The target was a helix-turn-helix transcriptional regulator from Nitrobacteraceae. Its binding site combined a largely hydrophobic helical surface with charged side chains and neighbouring loops.

Target sequence: METLDSPESVRAAFSGPMVKTGRPTARPQRVEAIPGQTGRLKALRAAYGYTEAAAFARFLDIPVQTYNPFENGARLSLPVALQIVRRIPGMTLDYLYFGKPDGLPLDVARRLGLLDPPGKRSS

Starting binder, a 68-residue minibinder: SLAEAARLLRIKNPVTDKFDAEFDRLAEERKKAGGEDREVTLQRMRALLRDFAAFSDFMDRQIAEAAQ

Structure prediction before any mutation:
């Protein structure tokens, strides 16, 4: 069903010019590569009981050295973002990259503190 | 094992590097864009994310098929 289309259907993104170095570089003490990314990651792991990044990395089954830069300003890589989505039921790439809560299940949004009563706005 | 090989290929391969590089390029483009161009670039970033997820699923199926 979804067997053959994936690599070929991305050619518009692939056939465009490639950045020469292509890799995100960890950048100390700079504006975040993705606005709000580090706060969302920290809030997400805290909501799931992981007060330290190393415990969360272990939960994700990835090395802490691979994960830590994403809490320190480096752009969250697509493979790690997808791993987070796979390991946390209901998590979405839209939330991780863009802060959009709209696709999150109610229980996930509540855990993250994203539900407001009607008529109240604070965020 | 074949399951471990599949995980390694998902995490590290040249196609995922190209997805990441294109996502970076679009993210930088979005920061410089204004008005309608910002929204167009956002929609391209979302499309790239969908394509990556589909590619990852496709690779998982191909690896599983080869294991049999």

The binder's first helix lay against target Arg75, Ser77, Leu78, Pro79 and Tyr97, while its second covered target Leu82, Leu93 and Phe98 and formed salt bridges with target Arg86 and Asp94. Below, residues belong to the binder unless marked as the target's. All structures and outcomes came from comparing computed models, and none was measured.

## Round 1: Arg61Val

Arg61Val was predicted to be deleterious. Neither side chain at this second-helix position made steady contact with the target, yet the binder's pose shifted. Valine favors helices less than arginine does, which may have mattered, but the contacts offered no explanation. The starting design remained the running best.

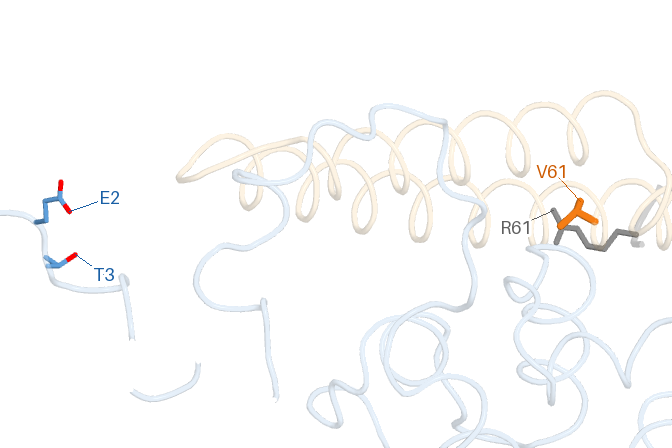
Arg61Val near target Glu2 and Thr3, with the old side chain gray, the new one orange and target residues blue. Each close-up shows one of several predicted models, with close polar atoms joined by dashes; the description keeps to bonds found in a majority of the models.

## Round 2: Glu28Pro

For Glu28Pro, the prediction was strongly deleterious. Glu28 had no steady target contact to lose, but the variant could not be placed reliably on the target. Proline lacks a backbone amide hydrogen and probably disrupted the first helix.

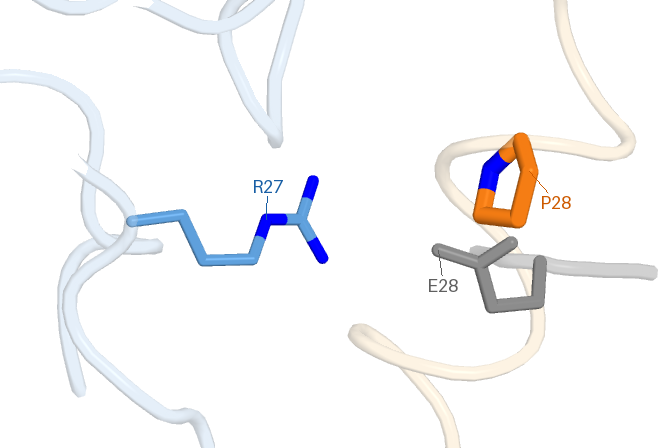
Glu28Pro overlaid on the earlier pose, near target Arg27.

## Round 3: Glu22Tyr

Glu22Tyr was also predicted to be highly deleterious, leaving no dependable binding pose. Glu22 sat in the first helix without steadily touching the target, so the contacts did not reveal why exchanging its charge for an aromatic ring cost so much.

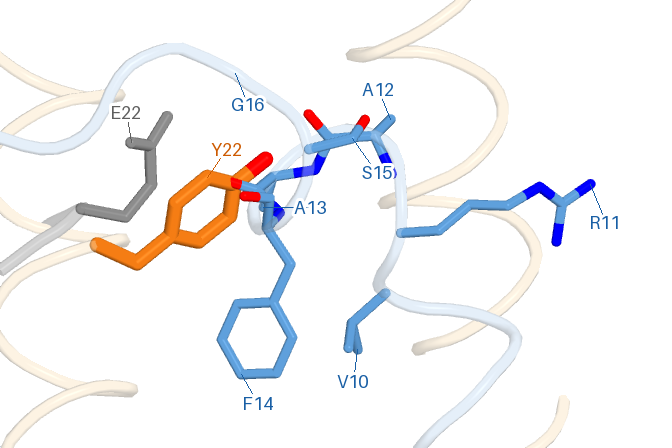
Glu22Tyr overlaid on the earlier pose, beside target Val10 through Gly16.

## Round 4: Phe23Asp + Phe55Leu

Together, Phe23Asp + Phe55Leu were predicted to be strongly deleterious, and the modelled pose became uncertain. Phe23 had rested against target Arg75, Leu78 and Tyr97, whereas Phe55 had no steady target contact. Putting a carboxylate on that largely nonpolar surface was a plausible cause, although neither mutation was tried alone.

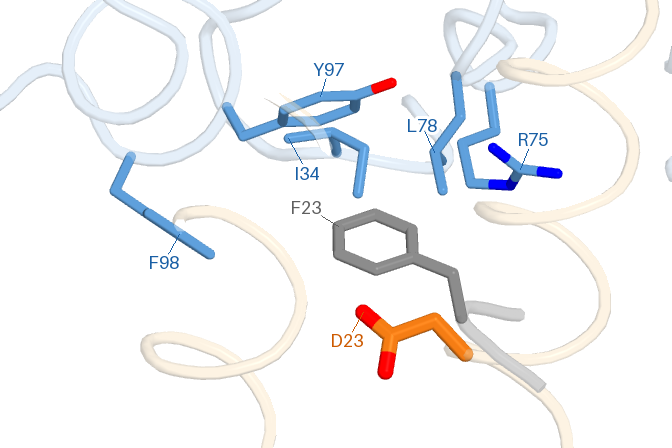
Phe23Asp overlaid on the earlier pose, among target Ile34, Arg75, Leu78, Tyr97 and Phe98.

## Round 5: Ala27Glu + Ala53Val

Ala27Glu + Ala53Val was predicted to be beneficial and became the running best. In the first helix, Ala27 had only grazed target Ile34, and the longer glutamate packed against it. In the second, Val53 kept alanine's light touch on target Leu82 and added one on target Leu93. Lys31 also gained a hydrogen bond to the backbone of target Ala33, while Arg46 stopped packing against target Phe98. Fuller coverage of nonpolar surface may have helped, but the credit could not be divided.

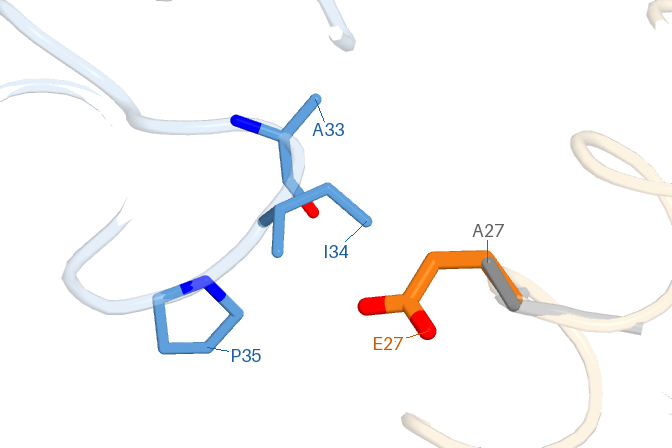
Ala27Glu beside target Ala33, Ile34 and Pro35.

## Round 6: Phe52Met

Phe52Met carried a strongly deleterious prediction. From the second helix, Phe52 had covered target Leu78, Pro79 and Leu82, and methionine reached only the leucines. Packing by Glu27 and Leu49 also diminished, and Asp57 lost its salt bridge to target Arg86. A broad, rigid ring apparently suited this patch better than a flexible chain.

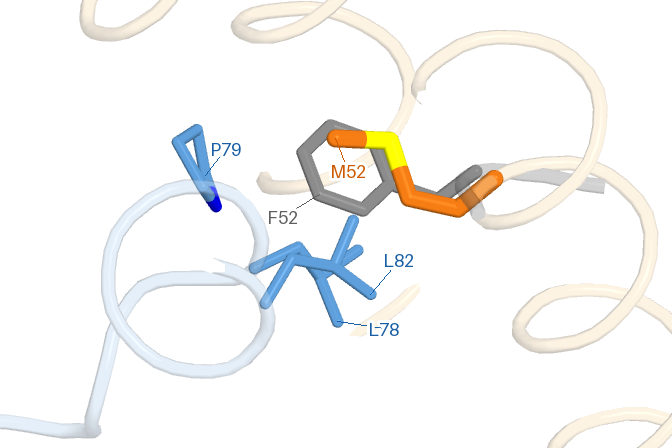
Phe52Met against target Leu78, Pro79 and Leu82.

## Round 7: Asp24Thr

Asp24Thr was predicted to be very deleterious. Threonine lay against target Arg75 but, being uncharged, could not replace aspartate's salt bridge. Asp20 and Phe23, nearby on the first helix, also lost contacts with that arginine. New packing elsewhere did not compensate, suggesting that the charge pair helped organize this region.

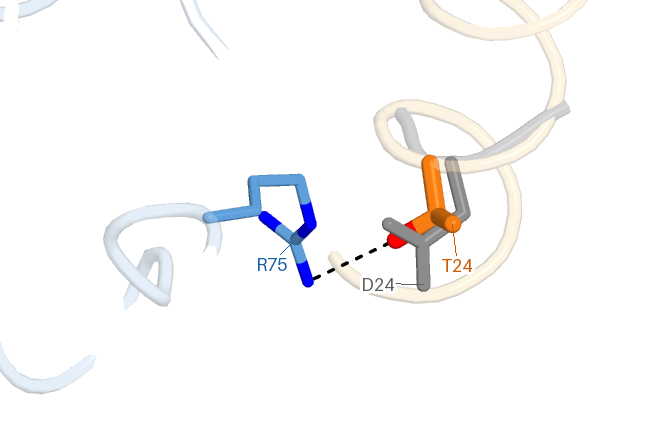
Asp24Thr beside target Arg75.

## Round 8: Val53Gln

The predicted effect of Val53Gln was strongly deleterious. Glutamine made more contacts than valine, packing against target Val85 and Leu93 and hydrogen bonding to the backbone of target Met91 and Leu93. However, Asp20 on the other helix lost contacts with target Arg75 and Ser77. Accommodating the longer polar side chain may have compromised a more valuable part of the interface.

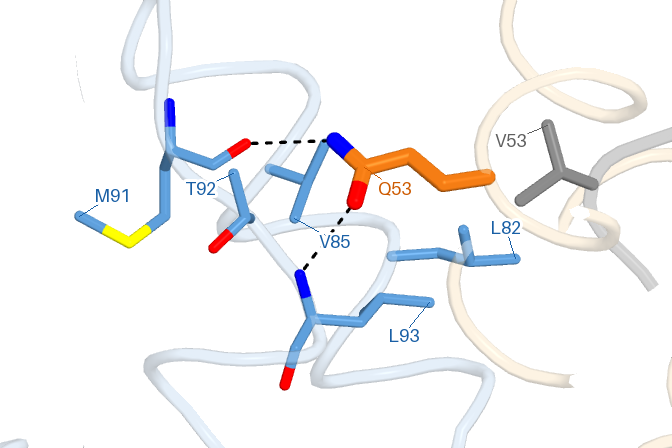
Val53Gln among target Leu82, Val85, Met91, Thr92 and Leu93.

## Round 9: Asp24Glu + Met45Phe

Asp24Glu + Met45Phe was predicted to be highly deleterious, with no reliable placement of the binder. Asp24 had paired with target Arg75, and Met45, in the second helix, had leaned on target Phe98. Both mutations kept the general chemistry but added bulk, so either might have spoiled the fit.

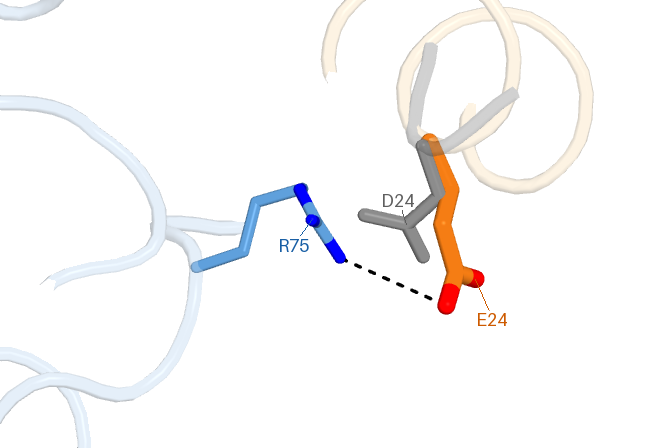
Asp24Glu beside target Arg75.

## Round 10: Phe19Leu

Phe19Leu was predicted to be neutral and was not carried forward. Both side chains merely brushed target Leu78 from the first helix. Some contacts changed elsewhere, including loss of the hydrogen bond from Ser56 to target Arg86, but the ring itself seemed dispensable.

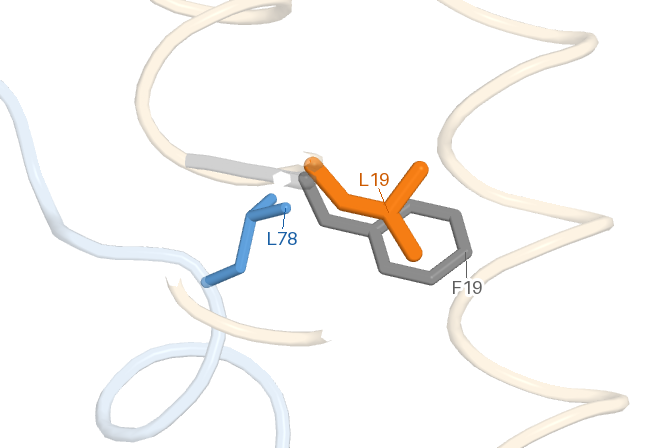
Phe19Leu near target Leu78.

## Round 11: Asp20Asn + Asp60Phe

A strongly deleterious effect was predicted for Asp20Asn + Asp60Phe, and no pose could be trusted. Asp20 had formed a salt bridge with target Arg75 and a hydrogen bond to the backbone of target Leu78. Asp60, in the second helix, had paired with target Arg86. Removing both charges probably loosened both helices, though their separate costs remained unknown.

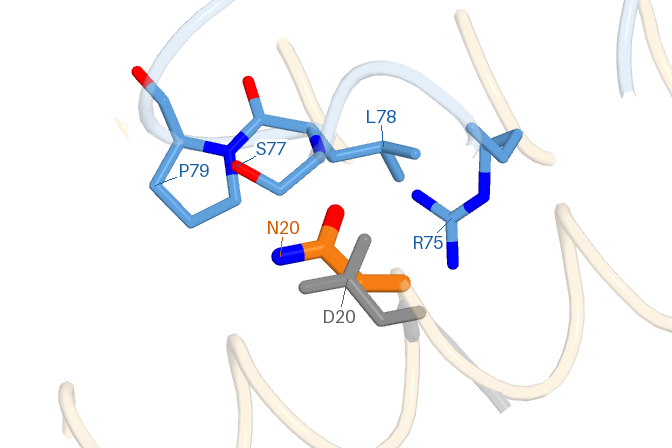
Asp20Asn overlaid on the earlier pose, near target Arg75, Ser77, Leu78 and Pro79.

## Round 12: Asp20Arg

Asp20Arg was predicted to be severely deleterious and likewise gave no dependable pose. It replaced the acidic partner of target Arg75 with a bulky positive side chain. Charge repulsion and loss of the acceptor for the backbone of target Leu78 were likely reasons.

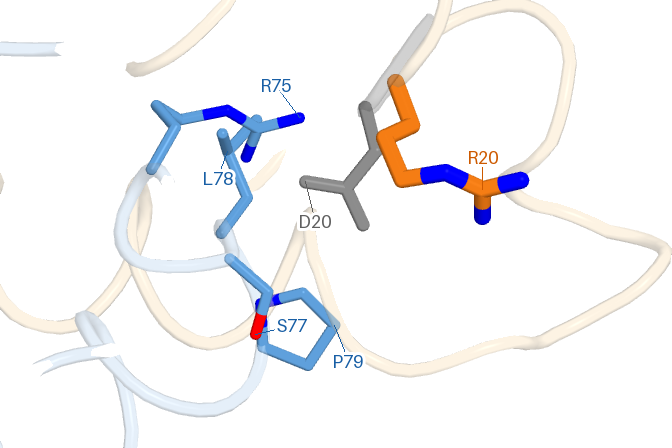
Asp20Arg overlaid on the earlier pose, near target Arg75, Ser77, Leu78 and Pro79.

## Round 13: Phe19Trp

With Phe19Trp, the prediction was neutral, and the running best stayed as it was. The larger ring still only skimmed target Leu78. Since shrinking this side chain had also made little difference, it probably lay at the margin of the interface.

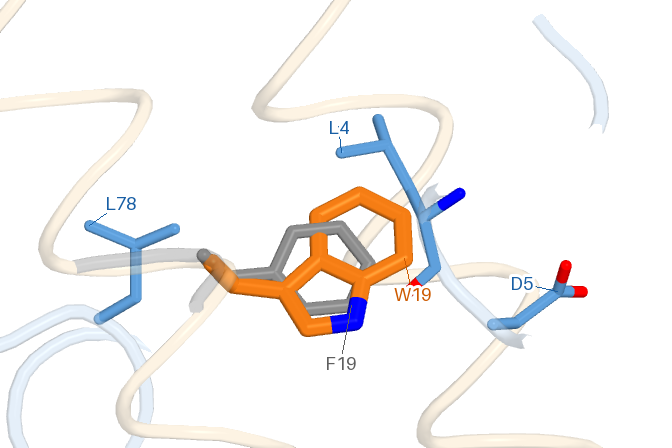
Phe19Trp with target Leu4, Asp5 and Leu78.

## Round 14: Asp20Glu

Asp20Glu was predicted to be beneficial, making it the running best. Glutamate retained the salt bridge to target Arg75, the packing against target Ser77 and Leu78, and the hydrogen bond to the latter's backbone. Arg46 regained its packing with target Phe98 and no longer sat close to the like charge of target Lys100, although Leu49 and Ser56 each lost a contact. The extra methylene may have preserved the polar interactions while letting the binder settle more comfortably.

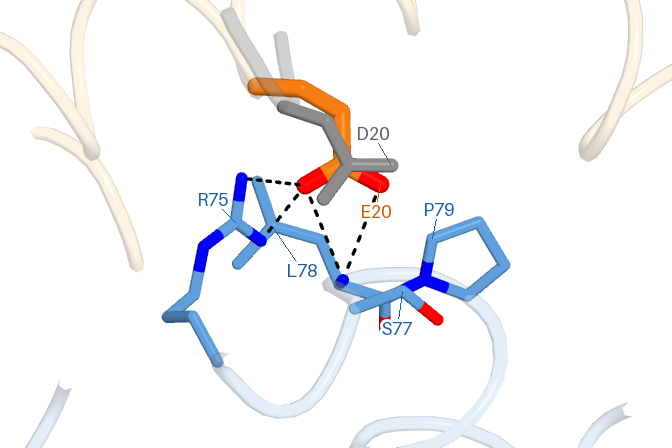
Asp20Glu with target Arg75, Ser77, Leu78 and Pro79.

## Round 15: Phe23Leu + Lys31Gln

Phe23Leu + Lys31Gln was predicted to be neutral and was not kept. Leucine no longer reached target Ile34 but still packed against target Arg75, Leu78 and Tyr97. Gln31 preserved lysine's hydrogen bond to the backbone of target Ala33, with its packing moving to target Pro35. In this pairing, a nonaromatic hydrophobe appeared sufficient at position 23.

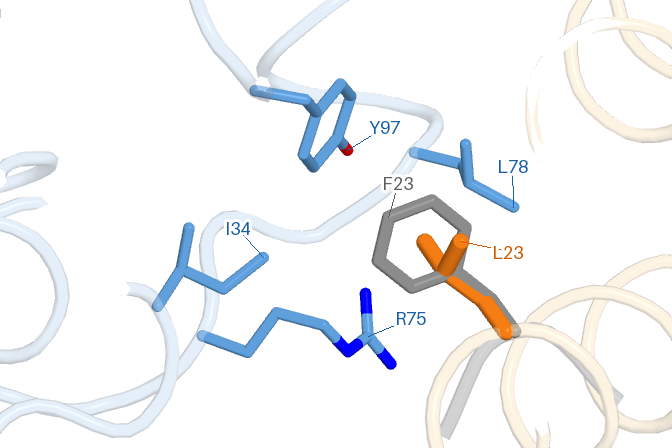
Phe23Leu among target Ile34, Arg75, Leu78 and Tyr97.

## Round 16: Asp24Tyr

Asp24Tyr was predicted to be strongly deleterious. Like threonine, tyrosine exchanged the salt bridge with target Arg75 for simple packing. Glu20 lost a backbone hydrogen bond with that arginine, Glu27 left target Ile34, and Phe52 left target Pro79. Small and large uncharged replacements had thus both fared poorly, pointing to the value of the charge.

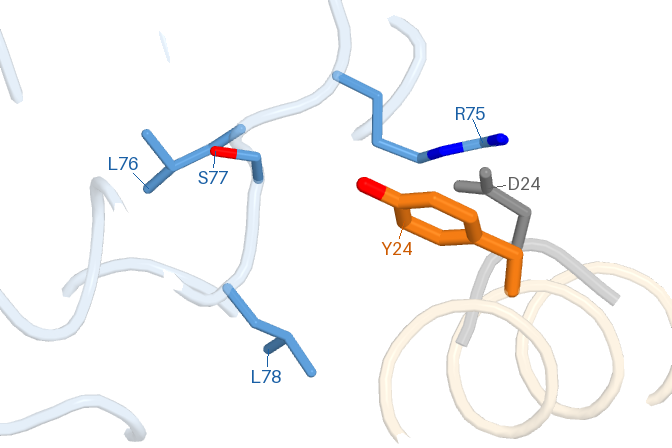
Asp24Tyr beside target Arg75, Leu76, Ser77 and Leu78.

## Round 17: Glu20Gln + Phe23Trp

For Glu20Gln + Phe23Trp, the predicted effect was deleterious. Glutamine kept the hydrogen bond to the backbone of target Leu78 but lost the salt bridge to target Arg75. Tryptophan reached target Phe98 while giving up target Ile34 and Arg75. The pose shifted, and Glu28 replaced Asp24 as a partner for that arginine. Lost charge, added bulk or both could have been responsible.

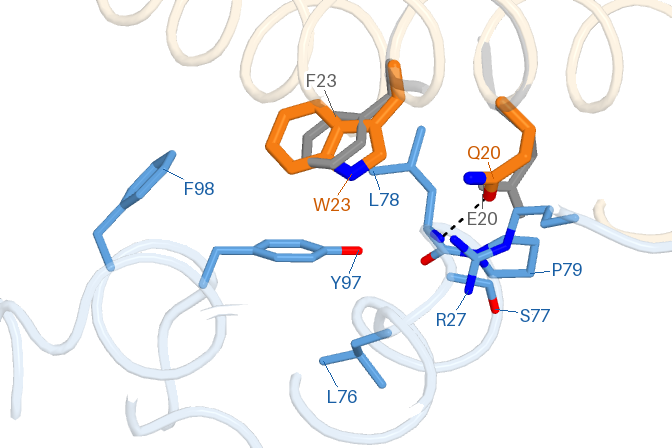
Glu20Gln + Phe23Trp with target Arg27, Leu76 through Pro79, Tyr97 and Phe98.

## Round 18: Pro14Ala

Pro14Ala was predicted to be beneficial and became the running best. Neither residue steadily touched the target, but the pose shifted and Val53 packed against target Leu82. Arg10 moved away from the like charge of target Arg86, while Arg7 lost its salt bridge to target Asp61 and Ile11 left target Pro79. Removing proline may have relaxed the first helix and so helped indirectly.

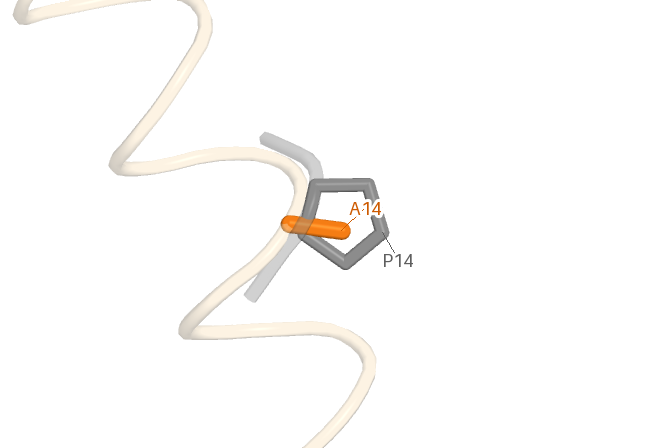
Pro14Ala, with no target residue close enough to be drawn.

## Round 19: Ala6Leu + Phe19His

Ala6Leu + Phe19His was predicted to be neutral and was not adopted. Position 6, in the first helix, made no steady target contact with either side chain, and His19 grazed target Leu78 just as phenylalanine had. The pose shifted, but position 19 again appeared tolerant.

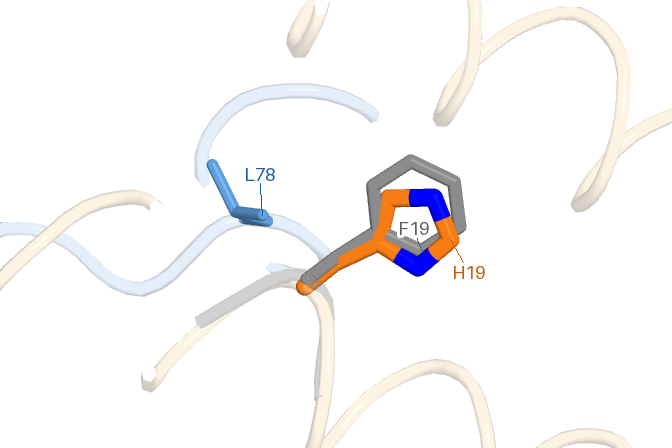
Phe19His near target Leu78.

## What the target wanted

The best design overall came from round 18 and carried Pro14Ala + Asp20Glu + Ala27Glu + Ala53Val. It was predicted to bind far better than the start, with a confidently modelled interface.

Final binder: SLAEAARLLRIKNAVTDKFEAEFDRLEEERKKAGGEDREVTLQRMRALLRDFVAFSDFMDRQIAEAAQ

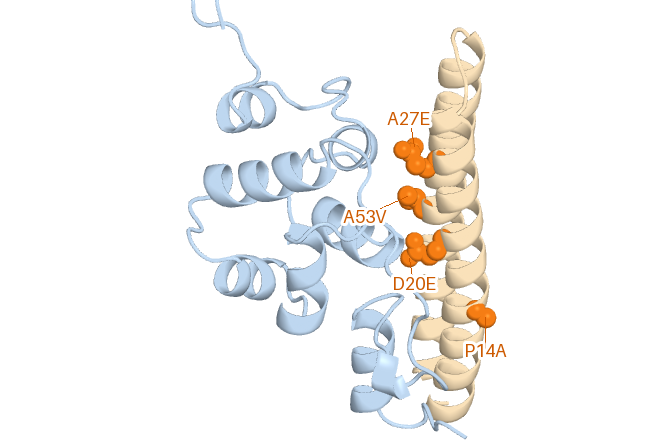
The final complex, with the target pale blue, the binder pale orange and side chains that differ from the start as orange spheres.

The predictions favored a hydrophobic center flanked by acidic side chains. Position 52 preferred phenylalanine to methionine over target Leu78, Pro79 and Leu82. Position 23 suited phenylalanine or leucine against target Leu78 and Tyr97, and position 53 suited a compact hydrophobe beside target Leu82. Leu42, Met45 and Leu49 covered target Phe98, though none was changed alone.

Around that center, the models favored glutamate at 20 and aspartate at 24 to hold target Arg75. Asp57 and Asp60 paired with target Arg86, Arg46 paired with target Asp94, and Glu27 packed against target Ile34, but their individual contributions were not isolated. Position 19 accepted varied side chains.

The predictions argued against a positive charge at 20, uncharged replacements at 24, glutamine at 53, and proline at 14 or 28 in the first helix. They also disfavored tyrosine at 22 and valine at 61, even though the original residues there made no steady contact with the target.